# Trying substitutions in a minibinder against immunity protein Imm1

The target was immunity protein Imm1 from Actinopolyspora, possibly just one domain of it.

Target sequence: MTIRAKHFEFEPDSTVTKNLHESTLATGSDVETFLARLLDPNANEAILTHESRPTKQHPLTGRTPPDHSLRIAVAGGYGYAEYTGPGHWCQAVGDPASPEYHTSRSETMRAGNGLSFPTLTRLVTEFLETGELPQLVTWREQADPSVTHPS

Starting design, an 80-residue minibinder: MKEYKLFLAEFDEDEFDISDSDALDTFYADDLSSAISDMAVFVKKNGLKDEGEYALKSKNDLGDTVYSFVRLEDGFLSLQ

Computed backbone of the complex, before any changes:
């Protein structure tokens, strides 16, 4: 029913160097408004988790990471999506003309994986509605799904 | 007046939730700039040093939780 979204916004010439925003997206309108914020050149990629999905650890410990993430980046007129979860480490396939994009964490969104902004919006809205890997687009697996996140 | 909770910032902030029980102090101020002034006083009085960035937790007008990462300048803390 809801997505928890986290992203940084930078203020490179002030005492406040960056702001970490935590947003709750409950509707398609919330998704649209949120993704428009990522168009700000000072906004970094976002990490989205669906709050209906299980966590990896017992919730009573106070730190229970989600079993998945949907990483969203907007750059150069394109939207990129990377999903990591049980059995998946994959990137959405998009416009063949879209360039390679390097995230702030040095992860590569491959050339050809950039989506139009309307398609990105529909992808995240499907994620909100289902909590599962969106079916709207084709996905390319990056590695054997048994492998954990590279770091 | 708004509530600002002060935390020692983690370098890898996008992977963790910060528990309110980890707050170093709580300030009540009219705006972020005033809360930063309160933070600077608290840090100086308690002999805290550059062991990492500090974060002030608050709510914005949209109801989002915001962690503002702060480095003090010009005579309050060493520049980072």
């Amino acid at each position: 029913m809801t997505i928890r979204a986290k992203h940084f916004e930078f203020e490179p010439d002030s005492t406040v160097t960056k702001n970490l925003h935590e947003s709750t997206l409950a509707t398609g309108s919330d998704v649209e408004t949120f993704l428009a914020r990522l168009l700000d050149p000072n906004a970094n990629e976002a990490i989205l988790t669906h709050e209906s999905r299980p966590t990896k650890q017992h919730p009573l410990t106070g730190r229970t990471p989600p079993d998945h993430s949907l990483r969203i980046a907007v750059a150069g007129g394109y939207g990129y999506a990377e999903y990591t979860g049980p059995g998946h480490w994959c990137q959405a396939v998009g416009d063949p003309a879209s360039p390679e994009y390097h995230t702030s964490r040095s992860e590569t969104m491959r050339a050809g994986n950039g989506l139009s902004f309307p398609t990105l919006t529909r992808l995240v809205t499907e994620f909100l509605e289902t909590g599962e890997l969106p079916q709207l687009v084709t996905w390319r697996e990056q590695a054997d799904p048994s492998v954990t996140h590279p770091s | 007046m708004k509530e600002y909770k002060l935390f020692l910032a983690e370098f890898d902030e996008d992977e963790f939730d910060i528990s309110d029980s980890d707050a170093l102090d709580t300030f009540y101020a009219d705006d972020l700039s005033s809360a930063i002034s309160d933070m600077a006083v608290f840090v100086k009085k308690n002999g805290l040093k550059d062991e990492g960035e500090y974060a002030l937790k608050s709510k914005n007008d949209l109801g989002d939780t915001v962690y503002s990462f702060v480095r003090l300048e010009d005579g309050f803390l060493s520049l980072q």

All structures and binding changes described here came from computation, not from experiment.

The binder's fourth strand lay along the edge of a target strand, with Thr65, Tyr67 and Phe69 making backbone hydrogen bonds to the target's Glu22, Leu20, Lys18 and Thr17. Between them, the binder's Val66 packed against target Asn19 and His21, and its Ser68 hydrogen-bonded to that asparagine. In a binder loop, Glu13 touched target Phe8. The binder's Asp14, Glu53 and Asp64 formed salt bridges with the target's Arg105, Lys18 and Arg37, respectively.

Each mutant added one substitution to the best design so far and was compared with it.

## 1. F69W

The binder's Phe69, in the fourth strand, packed against target Phe8 and Lys18. Tryptophan ranked far worse and was discarded. The mutant had no reliable binding pose, perhaps because the larger ring could not fit without disturbing the paired strands.

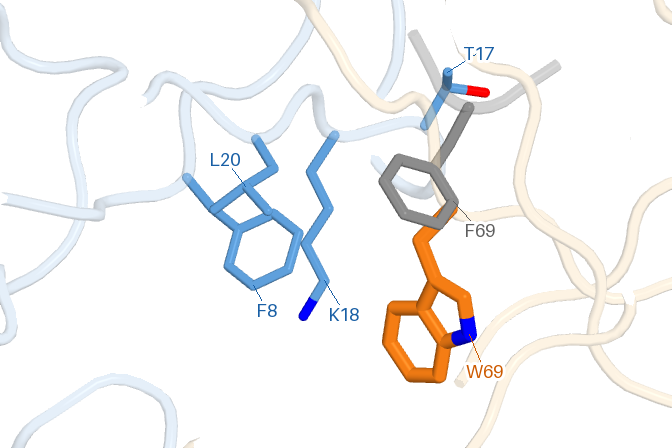
F69W beside target Phe8, Thr17, Lys18 and Leu20, with the old side chain gray, the new one orange and target residues blue. Dashes in these pictures mark polar contacts in a single prediction; the text goes by what most predictions agree on, which may be fewer bonds.

## 2. L79P

Leu79, in the binder's terminal loop, had no steady contact with the target. The predicted effect of proline was positive, and this mutant became the best design so far. Pro79 only grazed target Ser14, Thr15 and Thr17. Proline restricts the backbone, so a steadier tail may have mattered more than these light contacts.

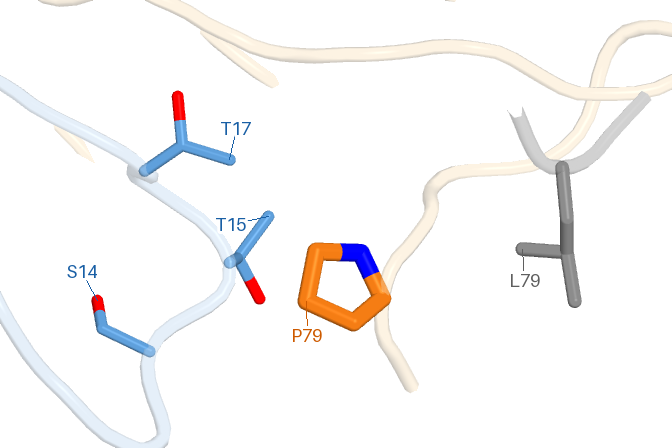
L79P with target Ser14, Thr15 and Thr17.

## 3. D22E

The binder's loop residue Asp22 made no lasting target contact. Glutamate left the ranking about the same and was not kept. The longer acid reached target Arg63, but binder Asp14 and Asp64 lost their packing on target Arg105 and Ser23. These losses may have offset the new salt bridge.

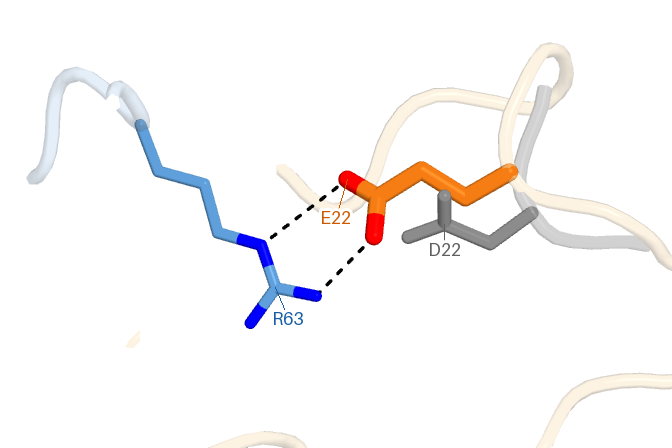
D22E with target Arg63.

## 4. D17E

Asp17, in a binder loop, formed a salt bridge with target Arg4. With glutamate, the predicted effect was neutral, so aspartate stayed. Glu17 held no steady contact, which suggested that the bridge had contributed little.

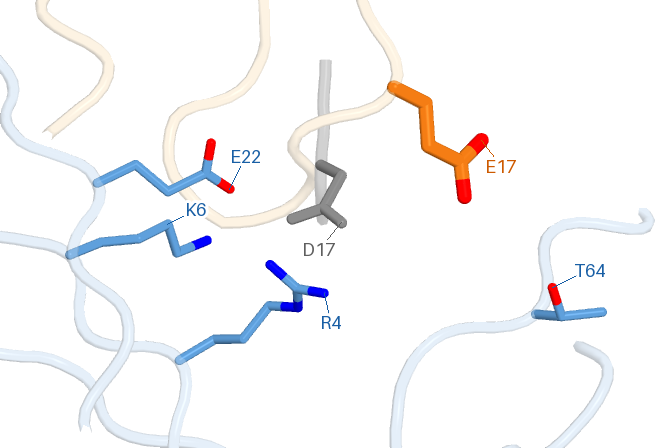
D17E with target Arg4, Lys6, Glu22 and Thr64.

## 5. N60F

In the binder's third strand, Asn60 brushed target His21. Phenylalanine had a strongly negative predicted effect and was dropped. Its ring did pack against His21, while binder Leu77 lost its contact with target Thr15. The bulky ring may have shifted the binder, or asparagine may have supported the local fold.

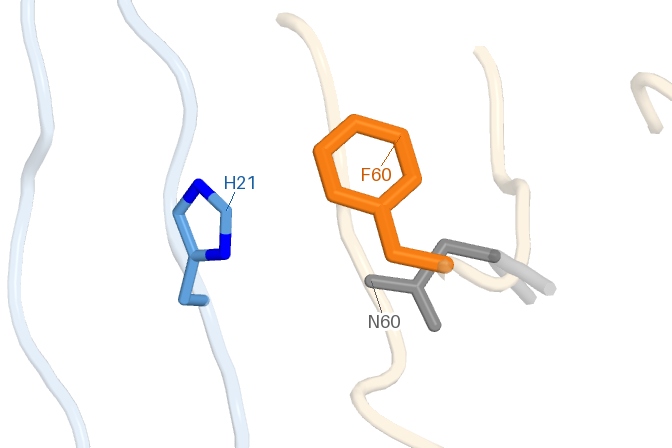
N60F with target His21.

## 6. K45E

Lys45, on the binder's helix, had no regular contact with the target. The charge reversal ranked about the same and was not carried forward. Glutamate made no steady contact either, consistent with a position outside the interface.

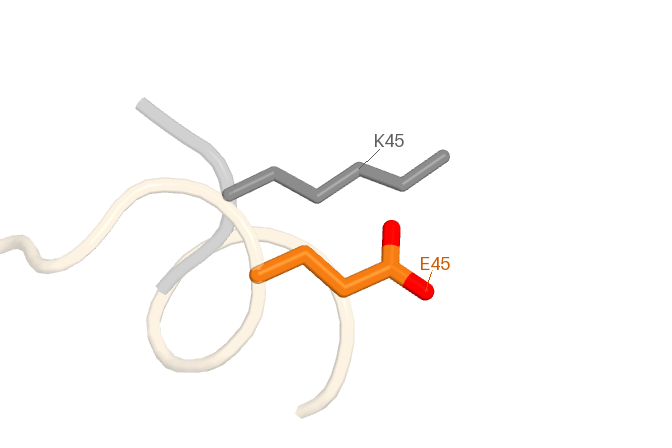
K45E, with no target residue near enough to draw.

## 7. L77Y

The binder's Leu77, in the terminal loop, rested against target Thr15. The tyrosine mutant ranked far worse, and leucine stayed. No dependable pose emerged. A larger, more polar side chain may have fitted poorly where the compact leucine had sat.

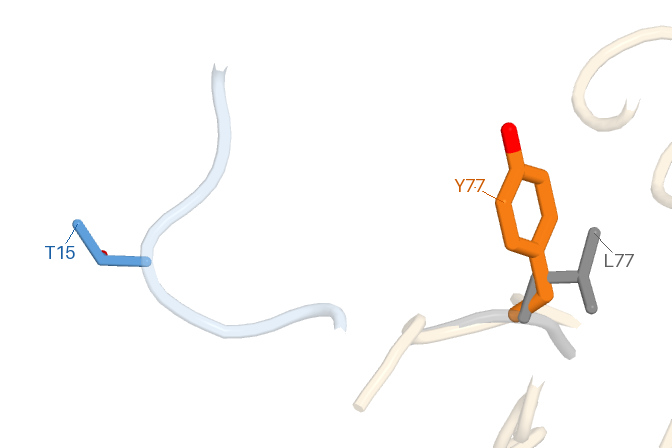
L77Y with target Thr15.

## 8. D64R

Asp64, in the binder's fourth strand, packed on target Ser23 and formed a salt bridge with target Arg37. Arginine's predicted effect was strongly negative, and it was rejected. The binder could not be placed with confidence. A positive charge facing Arg37 probably turned attraction into repulsion.

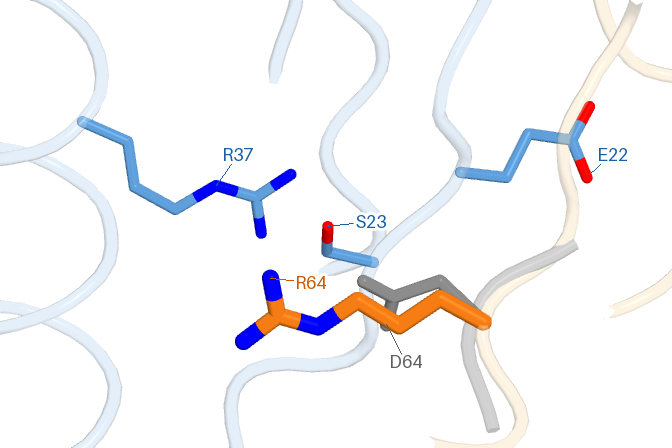
D64R with target Glu22, Ser23 and Arg37.

## 9. D17Q

This substitution removed the charge from binder Asp17, the loop residue paired with target Arg4. The ranking hardly moved, and the best design so far was unchanged. Gln17 lightly touched target Arg63 and Thr64, while binder Asp14 stopped packing on target Arg105. Like D17E, this implied that the Arg4 bridge was dispensable.

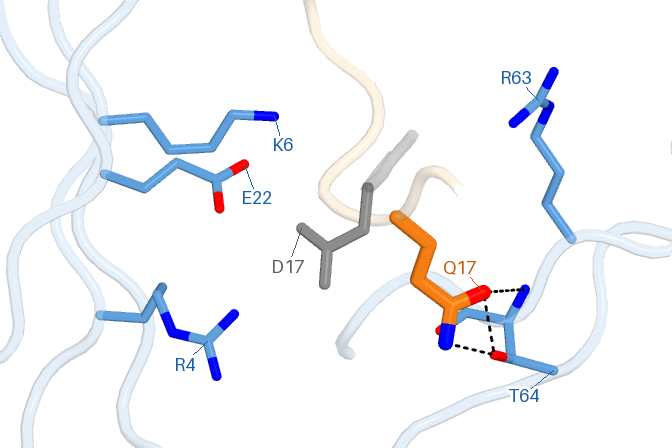
D17Q with target Arg4, Lys6, Glu22, Arg63 and Thr64.

## 10. I36R

From the binder's helix, Ile36 just reached target Thr15 and Val16. Arginine ranked far worse and was set aside. The mutant lacked a convincing pose, possibly because a long, charged side chain did not suit a close, partly nonpolar space.

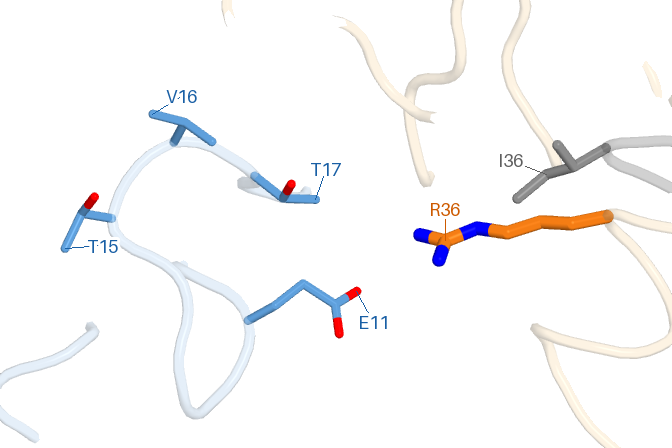
I36R with target Glu11, Thr15, Val16 and Thr17.

## 11. E13D

Binder Glu13 had touched target Phe8 at the start, but in the L79P design this loop residue had no steady contact. Aspartate ranked better, making L79P with E13D the best design so far.

Asp13 packed against target Phe8 and Ile47 and formed a salt bridge with target Arg105. Its neighbors engaged too: binder Phe11 settled on target Leu20, Asp12 on target Phe8, and Phe16 on target Pro66, although Asp14 lost its packing on Arg105. The shorter acid probably let the whole loop sit closer while keeping a charge suited to the arginine.

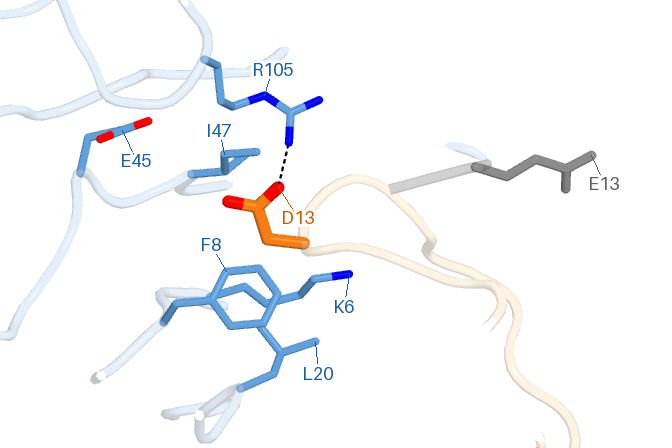
E13D with target Lys6, Phe8, Leu20, Glu45, Ile47 and Arg105.

## 12. D13W

Tryptophan replaced the binder's new Asp13, which contacted target Phe8, Ile47 and Arg105. The predicted effect was negative, so aspartate remained. Trp13 only skimmed target Lys6 and Leu20. Binder Phe11 and Asp12 lost their packing, and binder Phe16 took over Glu15's backbone hydrogen bond to target Lys6. The loop apparently rearranged around a residue too large for the site and unable to form the salt bridge.

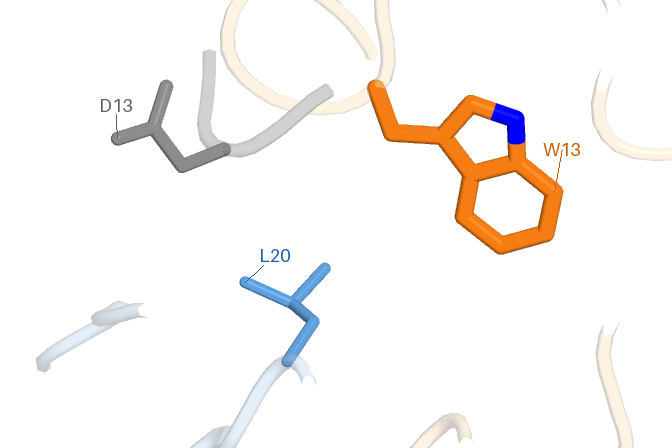
D13W with target Leu20.

## 13. S78V

Ser78, in the binder's terminal loop, made slight contact with target Thr15. Valine ranked far worse and was not adopted. No trustworthy pose was found. So light a contact did not explain this, though a branched side chain might have altered the tail's shape.

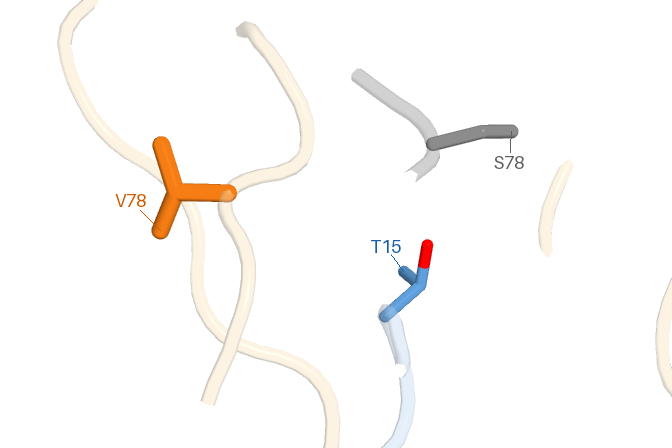
S78V with target Thr15.

## 14. I36W

By now, the binder's helix residue Ile36 packed against target Thr15. Tryptophan produced a large negative predicted effect and was discarded. Trp36 scarcely touched target Val16. Some packing appeared elsewhere, including binder Val70 on that valine, but binder Phe11 left target Leu20, and binder Asp12 left target Phe8 and Arg105. Together with I36R, this suggested little room for a larger side chain, charged or not.

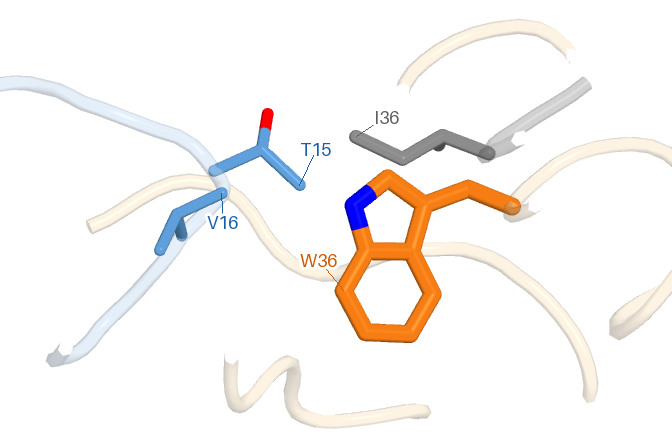
I36W with target Thr15 and Val16.

## 15. F16M

The binder's loop residue Phe16 lay against target Thr49 and Pro66. With methionine the design ranked far worse, so phenylalanine was retained. Met16 moved to target Leu20, while binder Phe11 lost that contact and binder Asp12 let go of target Phe8 and Arg105. Aromatic rings pack well on proline, and a flexible chain probably could not anchor the loop in the same way.

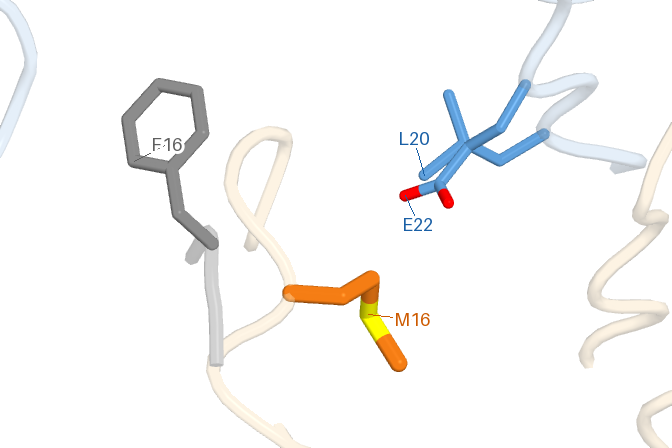
F16M with target Leu20 and Glu22.

## 16. E51N

Glu51, in another binder loop, had no persistent target contact. The predicted effect of asparagine was strongly negative, and it was dropped. Asn51 had none either, yet the distant binder residues Phe11 and Asp12 lost their hold on target Leu20, Phe8 and Arg105. The contacts did not reveal why.

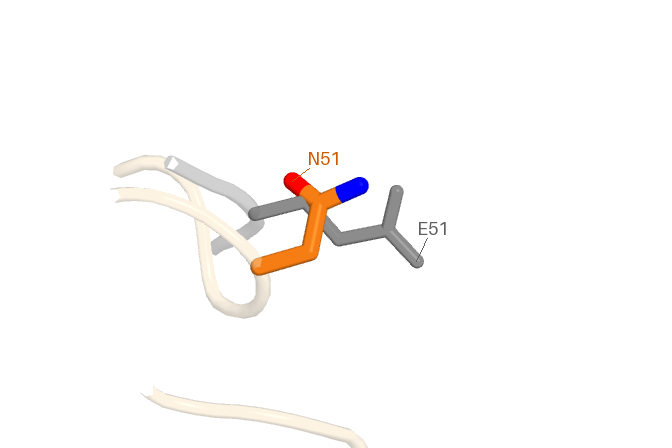
E51N, with no target residue close enough to show.

## 17. S19L

The binder's Ser19, a loop residue, did not touch the target consistently. Leucine ranked far worse and was rejected. The mutant had no well-defined pose. Contacts offered no explanation, although the small polar serine may have helped shape the loop.

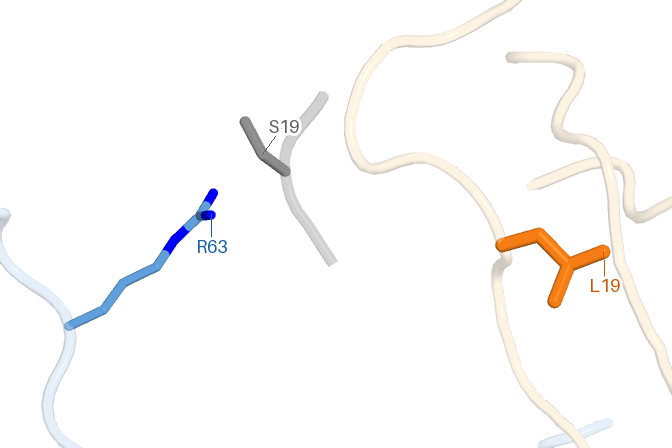
S19L with target Arg63.

## 18. F69Q

Binder Phe69 still packed on target Phe8 and Lys18, with its backbone bonded to target Thr17 and Lys18. Glutamine's predicted effect was strongly negative, and phenylalanine stayed. Gln69 preserved the strand pairing and the Lys18 packing but lost Phe8. Binder Asp12 also left Phe8, and binder Ile36 and Glu53 lost target Thr15 and Thr17. Taken with F69W, this suggested that the site needed a ring of about phenylalanine's size, beyond the backbone bonds.

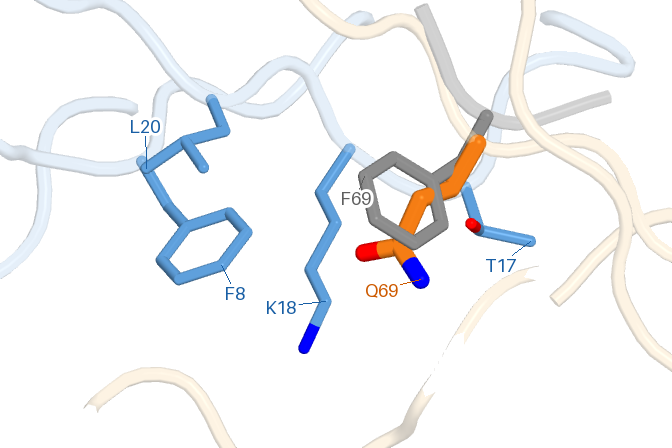
F69Q with target Phe8, Thr17, Lys18 and Leu20.

## 19. F11H

The binder's loop residue Phe11 packed against target Leu20. The histidine mutant ranked worse and was not kept. His11 made no steady contact, and binder Phe16 moved onto Leu20. Binder Glu15 gained a salt bridge with target Arg71, but binder Asp12 lost target Phe8 and Arg105, and binder Asp13 lost target Ile47. The smaller, more polar ring was probably a poorer partner for leucine.

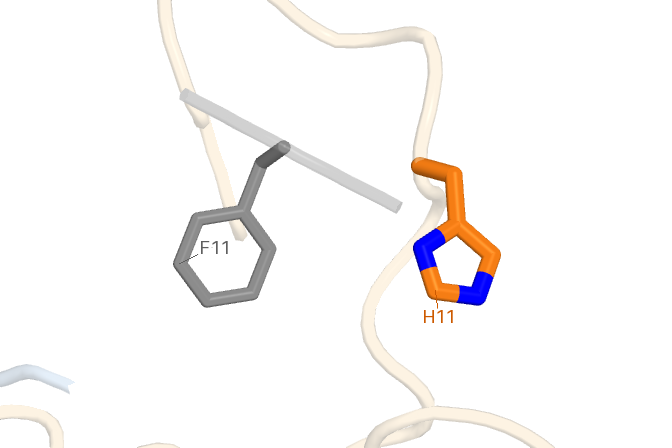
F11H, with no target residue within drawing range.

## What the predictions favor against Imm1

The overall best design carried L79P and E13D. It ranked far better than the start, and its predicted interface was confident.

Final design: MKEYKLFLAEFDDDEFDISDSDALDTFYADDLSSAISDMAVFVKKNGLKDEGEYALKSKNDLGDTVYSFVRLEDGFLSPQ

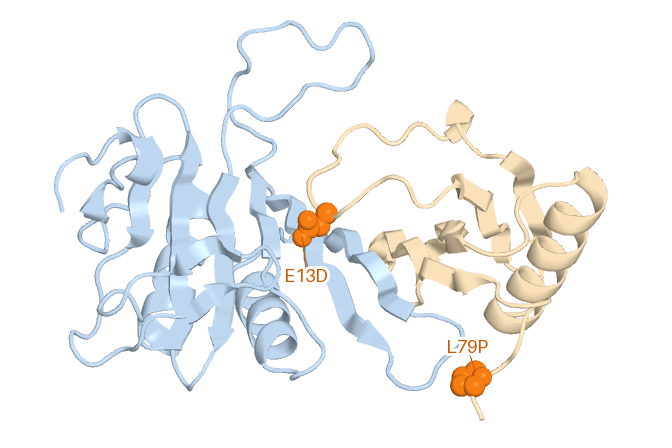
The final complex, with the target pale blue, the binder pale orange and the side chains that differ from the start as orange spheres.

The predictions favored a binder strand paired with the target edge from Thr17 to Glu22. On that strand, they favored phenylalanine at position 69 against target Phe8, and aspartate at position 64 facing target Arg37.

The other main contact region was the binder loop from Phe11 to Asp17. Its acids, Asp12, Asp13 and Asp14, all formed salt bridges with target Arg105, and the short aspartate was preferred at position 13. Phenylalanines on either side served target Leu20 (from position 11) and target Thr49 and Pro66 (from position 16). Near target Thr15, the binder did best with compact side chains: Ile36, Leu77, Ser78 and Pro79.

The predictions argued against extra bulk at binder positions 13, 36, 60, 69 and 77, a positive charge at 64, and the polar or flexible replacements tried for the three phenylalanines. Binder positions 17, 22 and 45 tolerated the substitutions tested, but Ser19 and Glu51 did not, so a lack of target contact did not make a position safe to change.